The target is a type II toxin-antitoxin system RelE/ParE family toxin from Marinimicrobium.

Target sequence: MSSKNVKAVRITPRAKNDLRDIWQYGAETWGEDQADTYFNTLFEAMEGLALEPGKGRTRPELLSQCSSYICGTHIIYYRERSNAVEILGVLHQRMDALSQLVKP

Starting minibinder: SSKEKKRFVKMLKRFFKRNGLYTPEIQELLRKALEGEFSDKEIVEKVSKYLANSKNFTKEARRFFMAAFMIFLDDDQ

Modelled complex:
């Protein structure tokens, strides 16, 4: 409804690159309009996580305080901070999070 | 980078056209941005003001603009 004390969304360098790659793949596969739409959907989900950080699934086996949230064909990995929700990565659901985010 | 800035401008053009927000004012603004007349900060300020006008404002437009800026234009120093 109205805006309130919503934590900021902070995008790590890794997550920024993930989102750029996702957009590029979508543009090549479905066209730029569809890539823009999906890109916006991912950000809408991130804003939702900033509003309700606890709605994802906790993933302590990956990193301390890490959670995951499914959006479309991707999984958003994030961590709640005192003043922000930090987006750690955005991986296709078939990718292995441990190898991508912890042991690159 | 110049490639990232061009992509950003094209994303905004597509979004504004799709949503009935591609007025002469924003067309000129985006043209000048692409030609390098504005710093990244100035682009954010000018597009934000355009979208803050009640006739141009939608929650979706603001979200898309900020998201595209963060990912494709924002310097990650």
């Amino acid at each position: 409804m109205s805006s309130k004390n919503v934590k900021a969304v902070r995008i790590t360098p890794r997550a920024k690159n993930d989102l750029r790659d996702i957009w590029q793949y979508g543009a090549e596969t479905w066209g730029e309009d569809q890539a823009d739409t999906y890109f916006n959907t991912l950000f809408e989900a991130m804003e939702g996580l900033a509003l309700e950080p606890g709605k994802g699934r906790t993933r302590p086996e990956l990193l301390s305080q890490c959670s995951s949230y499914i959006c479309g064909t991707h999984i958003i990995y994030y961590r709640e901070r005192s003043n922000a929700v930090e987006i750690l990565g955005v991986l296709h659901q078939r990718m292995d999070a441990l190898s991508q985010l912890v042991k690159p | 980078s110049s490639k990232e800035k061009k992509r950003f401008v094209k994303m905004l053009k597509r979004f504004f056209k799709r949503n009935g927000l591609y007025t002469p004012e924003i067309q000129e603004l985006l043209r000048k941005a692409l030609e390098g007349e504005f710093s990244d900060k100035e682009i954010v300020e000018k597009v934000s003001k355009y979208l803050a006008n009640s006739k141009n404002f939608t929650k979706e437009a603001r979200r898309f603009f900020m998201a595209a800026f963060m990912i494709f234009l924002d310097d990650d120093q």

All structures and effects described here were computed, by predicting each complex and comparing the interfaces, and none was measured.

The first variant combined E4Q, R14Y and F72I. In the starting design, the initial baseline, E4 grazed the target's R20, R14 formed salt bridges with its E32 and D36, and F72 rested against its R20, W23 and F39. With these substitutions, the target was predicted to be held far more weakly. No reliable pose emerged, so the loss could not be traced to any one change.

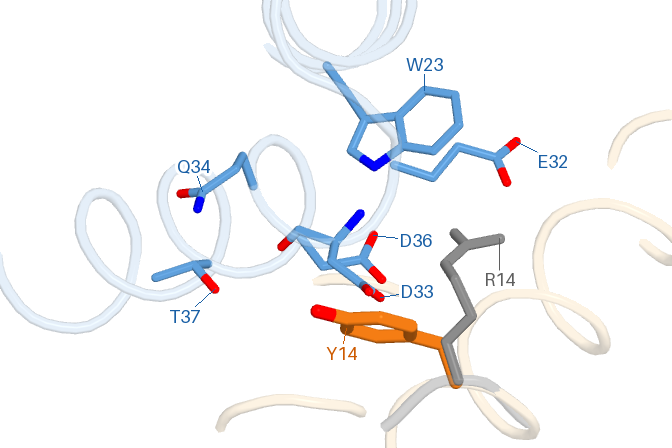
R14Y laid onto the baseline's pose near target E32, D33 and D36, with the old side chain gray, the new one orange and target residues blue. These views use one predicted model apiece and draw its polar contacts as dashes; the description keeps to bonds found in a majority of the models.

Next came A67M, D74T and D76N. A67, in the binder's fourth helix, sat against the target's F39 and F43, while D74 and D76 in the tail made a backbone hydrogen bond and a salt bridge, respectively, with target K16. Predicted binding fell sharply. T74 still hydrogen-bonded to K16, but N76 hardly reached it. M67 kept only F43, which the binder's M70 lost. Crowding and the removal of negative charge may both have contributed.

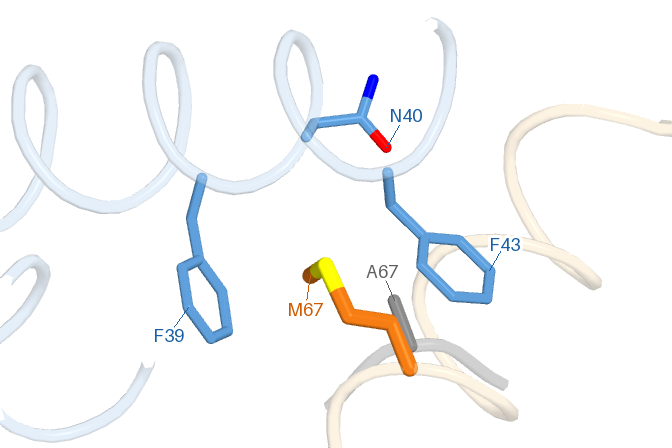
A67M beside target F39, N40 and F43.

F64H, A67I and A68F all fell in the fourth helix. F64 had lain against the target's D36 and N40, A67 against F39 and F43, and A68 just within reach of F39. Per the model, binding moved steeply downward, and the binder had no dependable placement. Enlarging both alanines may have left too little room, though the histidine could also have been responsible.

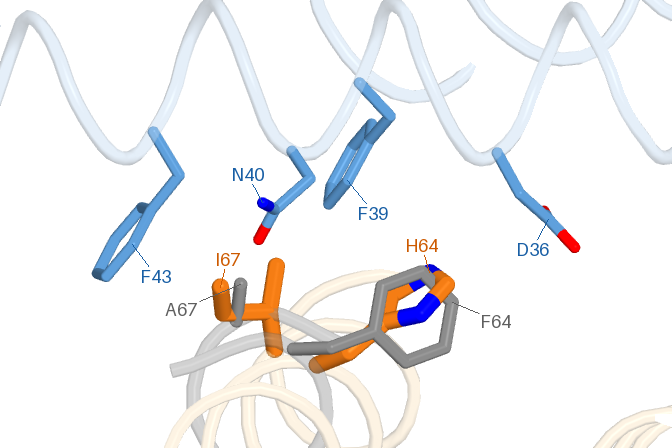
F64H and A67I near target D36, F39, N40 and F43.

R14Y was then tried alone, replacing the first-helix arginine that paired with the target's E32 and D36. This binder was expected to bind far less avidly than the baseline. Tyrosine still leaned on E32, but being neutral it could not form the salt bridges. The binder's R18 picked up D36 and its E4 settled against R20, while F64 lost target N40 and F72 lost W23. The acidic patch appeared to need a positive partner at position 14.

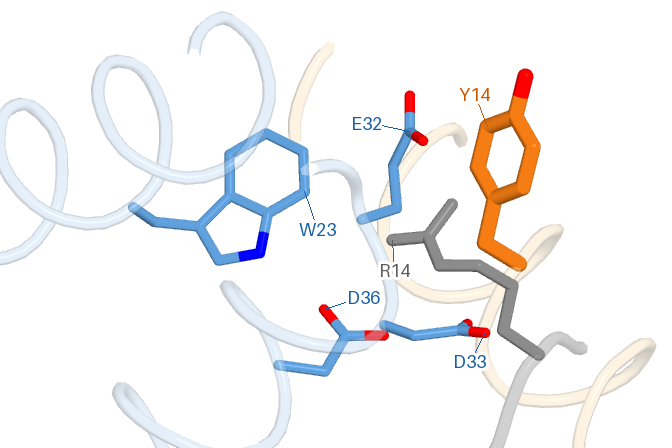
R14Y beside target W23, E32, D33 and D36.

Another variant carried E4Q, K59N and E60W. E4 had brushed the target's R20, K59 had no lasting contact, and E60 hydrogen-bonded to target N40. The model had the target held more weakly. Q4 packed against R20, N59 stayed unengaged, and W60 lay on N40 with a backbone hydrogen bond. The binder's R62 also gained a salt bridge to E47, and its R63 reached N40 and F43. These added contacts did not explain the decline.

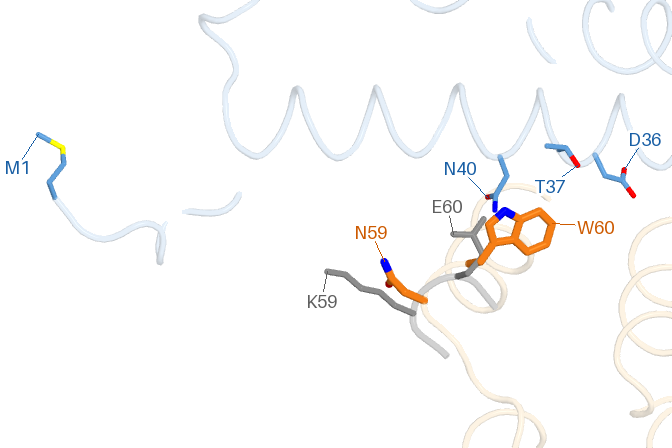
E60W and K59N with target M1, D36, T37 and N40.

A68V, I71M and F72Y followed. A68 had only skimmed the target's F39. I71 nestled among its I11, K16, L19 and F39, with a backbone hydrogen bond to R20, and F72 covered R20, W23 and F39. With the three in place, computed binding dropped a long way, leaving no trustworthy pose. All three had bordered F39, so their combined changes in shape may have spoiled the fit there.

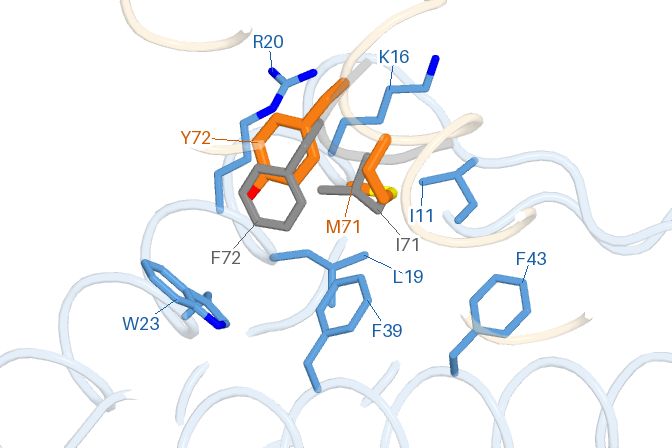
I71M and F72Y near target I11, K16, L19, R20, W23 and F39.

R14Y returned alongside A67F and D74W. The original residues had supplied salt bridges to the target's E32 and D36, packing on F39 and F43, and a backbone hydrogen bond to K16, respectively. Modelled binding moved far below the baseline. F67 reached target I11, L19, F39, F43 and M46, and W74 kept the backbone bond, but the binder shifted. Y14 ended up on N40, and the binder's R18 lost its salt bridge to D33. R14Y had been costly alone, so the effect of the larger hydrophobic contact remained unclear.

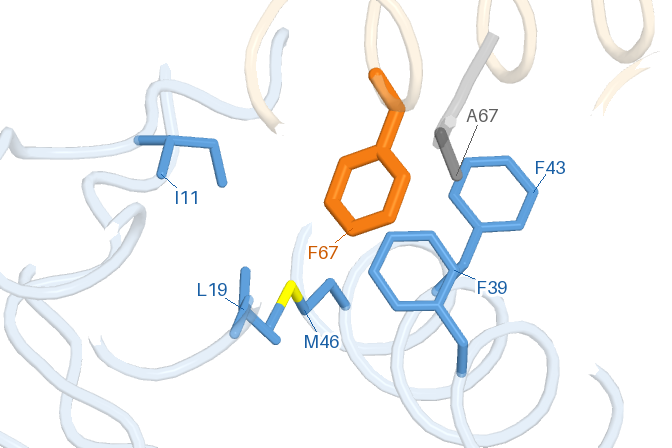
A67F among target I11, L19, F39, F43 and M46.

M70L exchanged a fourth-helix methionine that touched the target's I11 and F43. The variant was expected to bind about as avidly as the baseline and was not kept. Leucine retained F43 but not I11, suggesting that a shorter hydrophobic side chain could do most of the job.

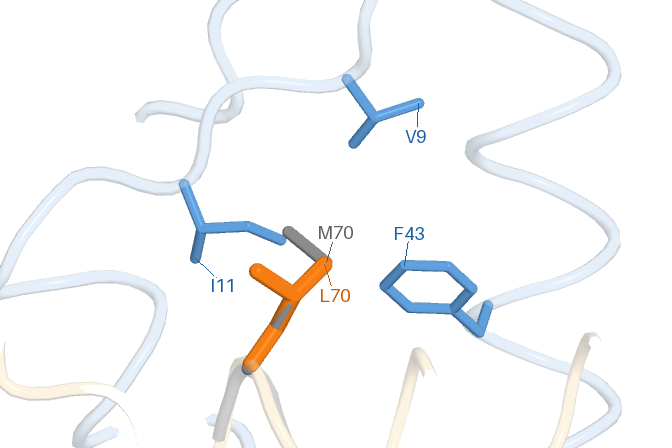
M70L beside target V9, I11 and F43.

E4D, R14T and E60A altered a glancing contact with the target's R20, the salt bridges to E32 and D36, and a hydrogen bond to N40, respectively. The predicted hold on the target became much weaker, and no convincing pose was found. Losing the arginine's charge was a plausible cause, though not one this variant isolated.

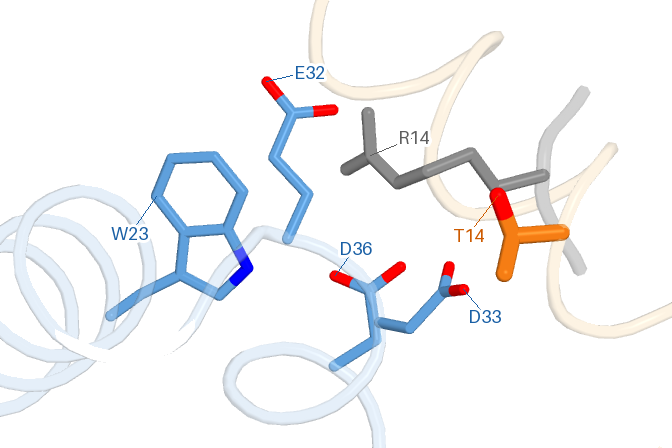
R14T near target W23, E32, D33 and D36.

A67G removed the methyl group that met the target's F39 and F43. With glycine in place, predicted binding stayed about level, and the baseline was retained. G67 made only faint contact with the two rings, so the methyl had apparently contributed little.

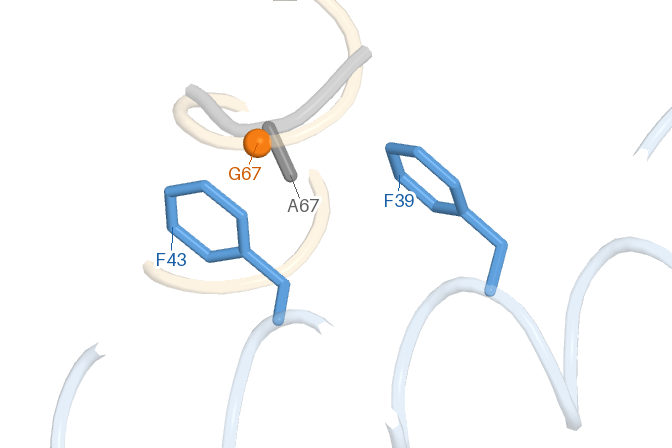
A67G opposite target F39 and F43.

R14I, E60D and F72L came together. R14 had paired with the target's E32 and D36, E60 had bonded to N40, and F72 had packed against R20, W23 and F39. Per the model, binding went sharply down, with no settled pose. The variant gave up both a positive charge and an aromatic ring, and either loss might have mattered.

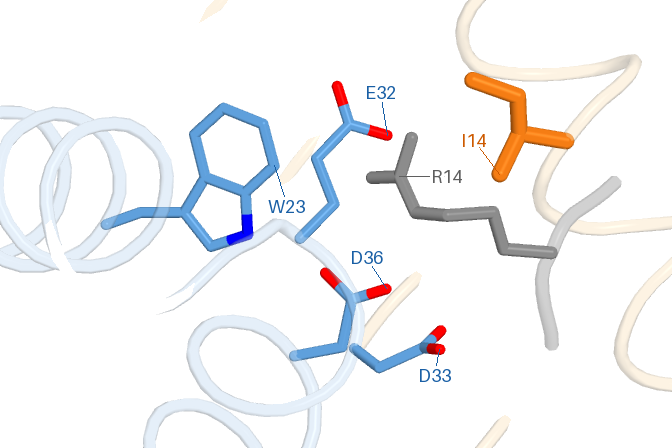
R14I near target W23, E32, D33 and D36.

I71T put a smaller, more polar residue in the fourth helix, where isoleucine touched the target's I11, K16, L19 and F39 and made a backbone hydrogen bond to R20. This binder was expected to bind more avidly, and it became the baseline. Threonine gave up I11 and K16, kept L19, F39 and the backbone bond, and now packed against R20 too. It may have sat more comfortably where hydrophobic and charged residues meet, although the contacts alone did not establish why.

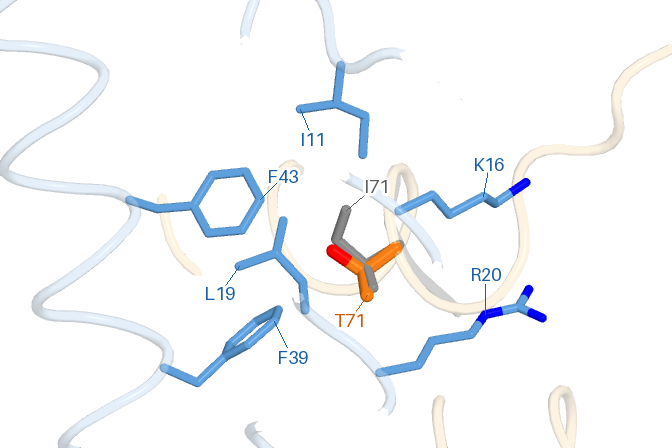
I71T among target I11, K16, L19, R20, F39 and F43.

F64Y added a hydroxyl to the ring lying against the target's D36 and N40. The target was predicted to be held far more weakly, and the model could not place the binder with confidence. The ring may have been too closely enclosed to accept an extra polar group.

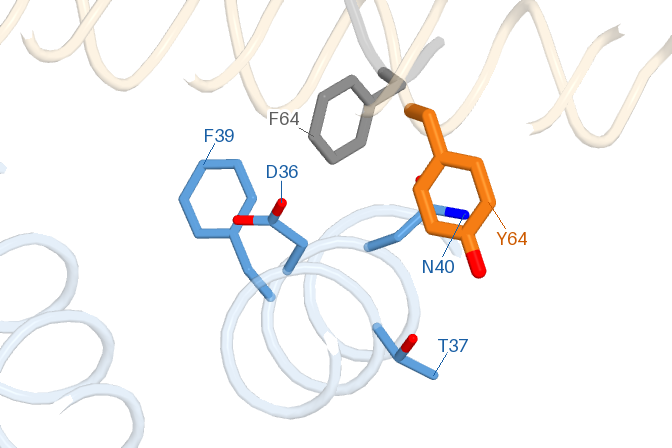
F64Y laid onto the baseline's pose near target D36, T37, F39 and N40.

F15Y, E60D and A67G were then added to the I71T design. F15, in the first helix, had no regular target contact, E60 by now only grazed the target's N40, and A67 lay against F39 and F43. With these in place, predicted binding rose, and all three entered the baseline. The shorter D60 hydrogen-bonded to N40, Y15 lightly touched the same residue, and G67 stayed only just in contact with the phenylalanines. A better fit around N40 may have helped, but no single substitution could be credited. A67G alone had been neutral in the starting design.

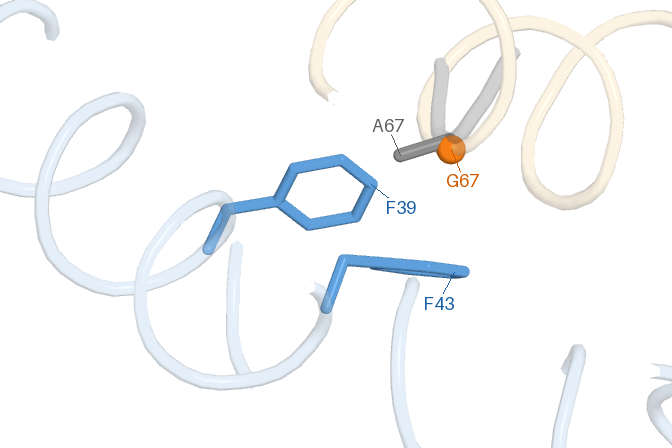
A67G opposite target F39 and F43.

F64Y was tried on this new baseline, where F64 contacted the target's F39 as well as D36 and N40. Computed binding moved far downward, again without a credible pose. The same result in two backgrounds suggested that this site had little tolerance for the hydroxyl.

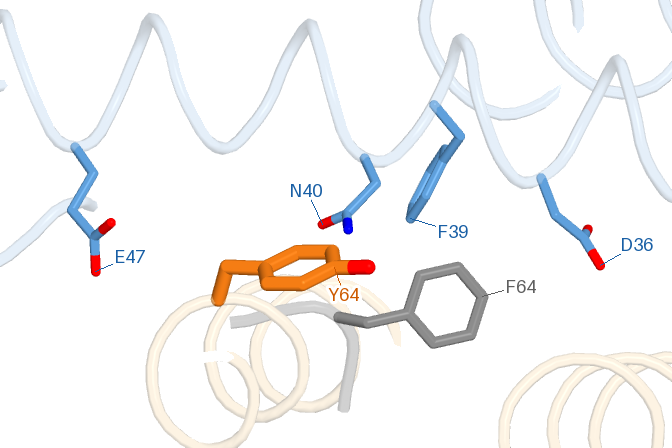
F64Y laid onto the baseline's pose with target D36, F39, N40 and E47.

Q27E, F72Y and D74P made up another variant. Q27, in the second helix, had no stable target contact, F72 lay on the target's R20, W23 and F39, and D74 made a backbone hydrogen bond to K16. The binder was expected to bind less avidly than the baseline. E27 remained unengaged, Y72 lost W23, and P74 lost the bond to K16. Those losses probably outweighed a new salt bridge from the binder's E4 to R20 and new packing of its R63 on N40.

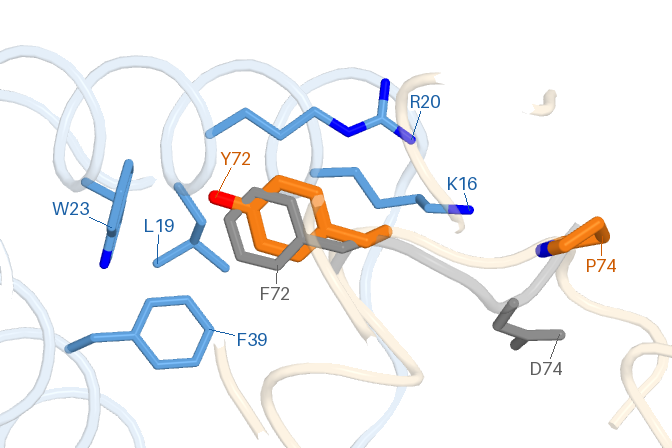
F72Y and D74P beside target K16, L19, R20, W23 and F39.

The best design overall carried F15Y, E60D, A67G and I71T. It had a confidently modelled interface and was predicted to bind far better than the starting design.

Final sequence: SSKEKKRFVKMLKRYFKRNGLYTPEIQELLRKALEGEFSDKEIVEKVSKYLANSKNFTKDARRFFMGAFMTFLDDDQ

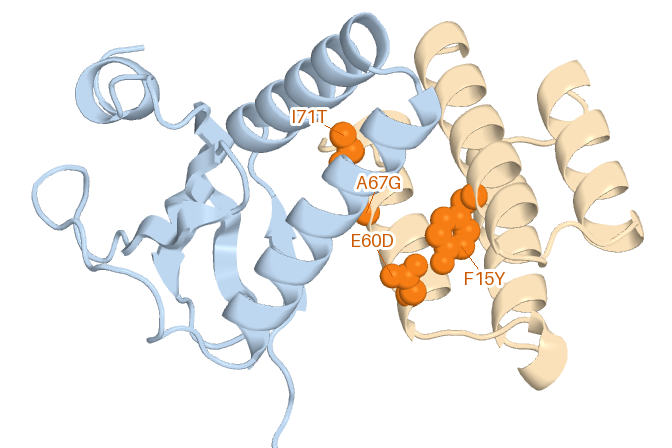
The final complex, with the target pale blue, the binder pale orange and the side chains that differ from the start as orange spheres.

The predictions favored a binder whose first and fourth helices covered the target's hydrophobic patch, with charged partners around it. Arginine at binder position 14 served the target's E32 and D36, and every variant that replaced it fared much worse. R18 and R63 paired with target D33 and E47, while R7 and M11 lay against W23, though none of these four was varied.

In the fourth helix, the model preferred phenylalanine at 64 and retained it at 72, where replacements were only tried in combinations, all unfavorable. Position 70 accepted methionine or leucine against target F43, 67 did well with alanine or glycine, and 71 favored threonine over isoleucine. Aspartates at 60 and 74 accompanied hydrogen bonds to target N40 and K16, the latter through the backbone. The clearest things to avoid were tyrosine at 14 or 64 and, less certainly, any other loss of charge at 14 or added bulk at 67 and 68.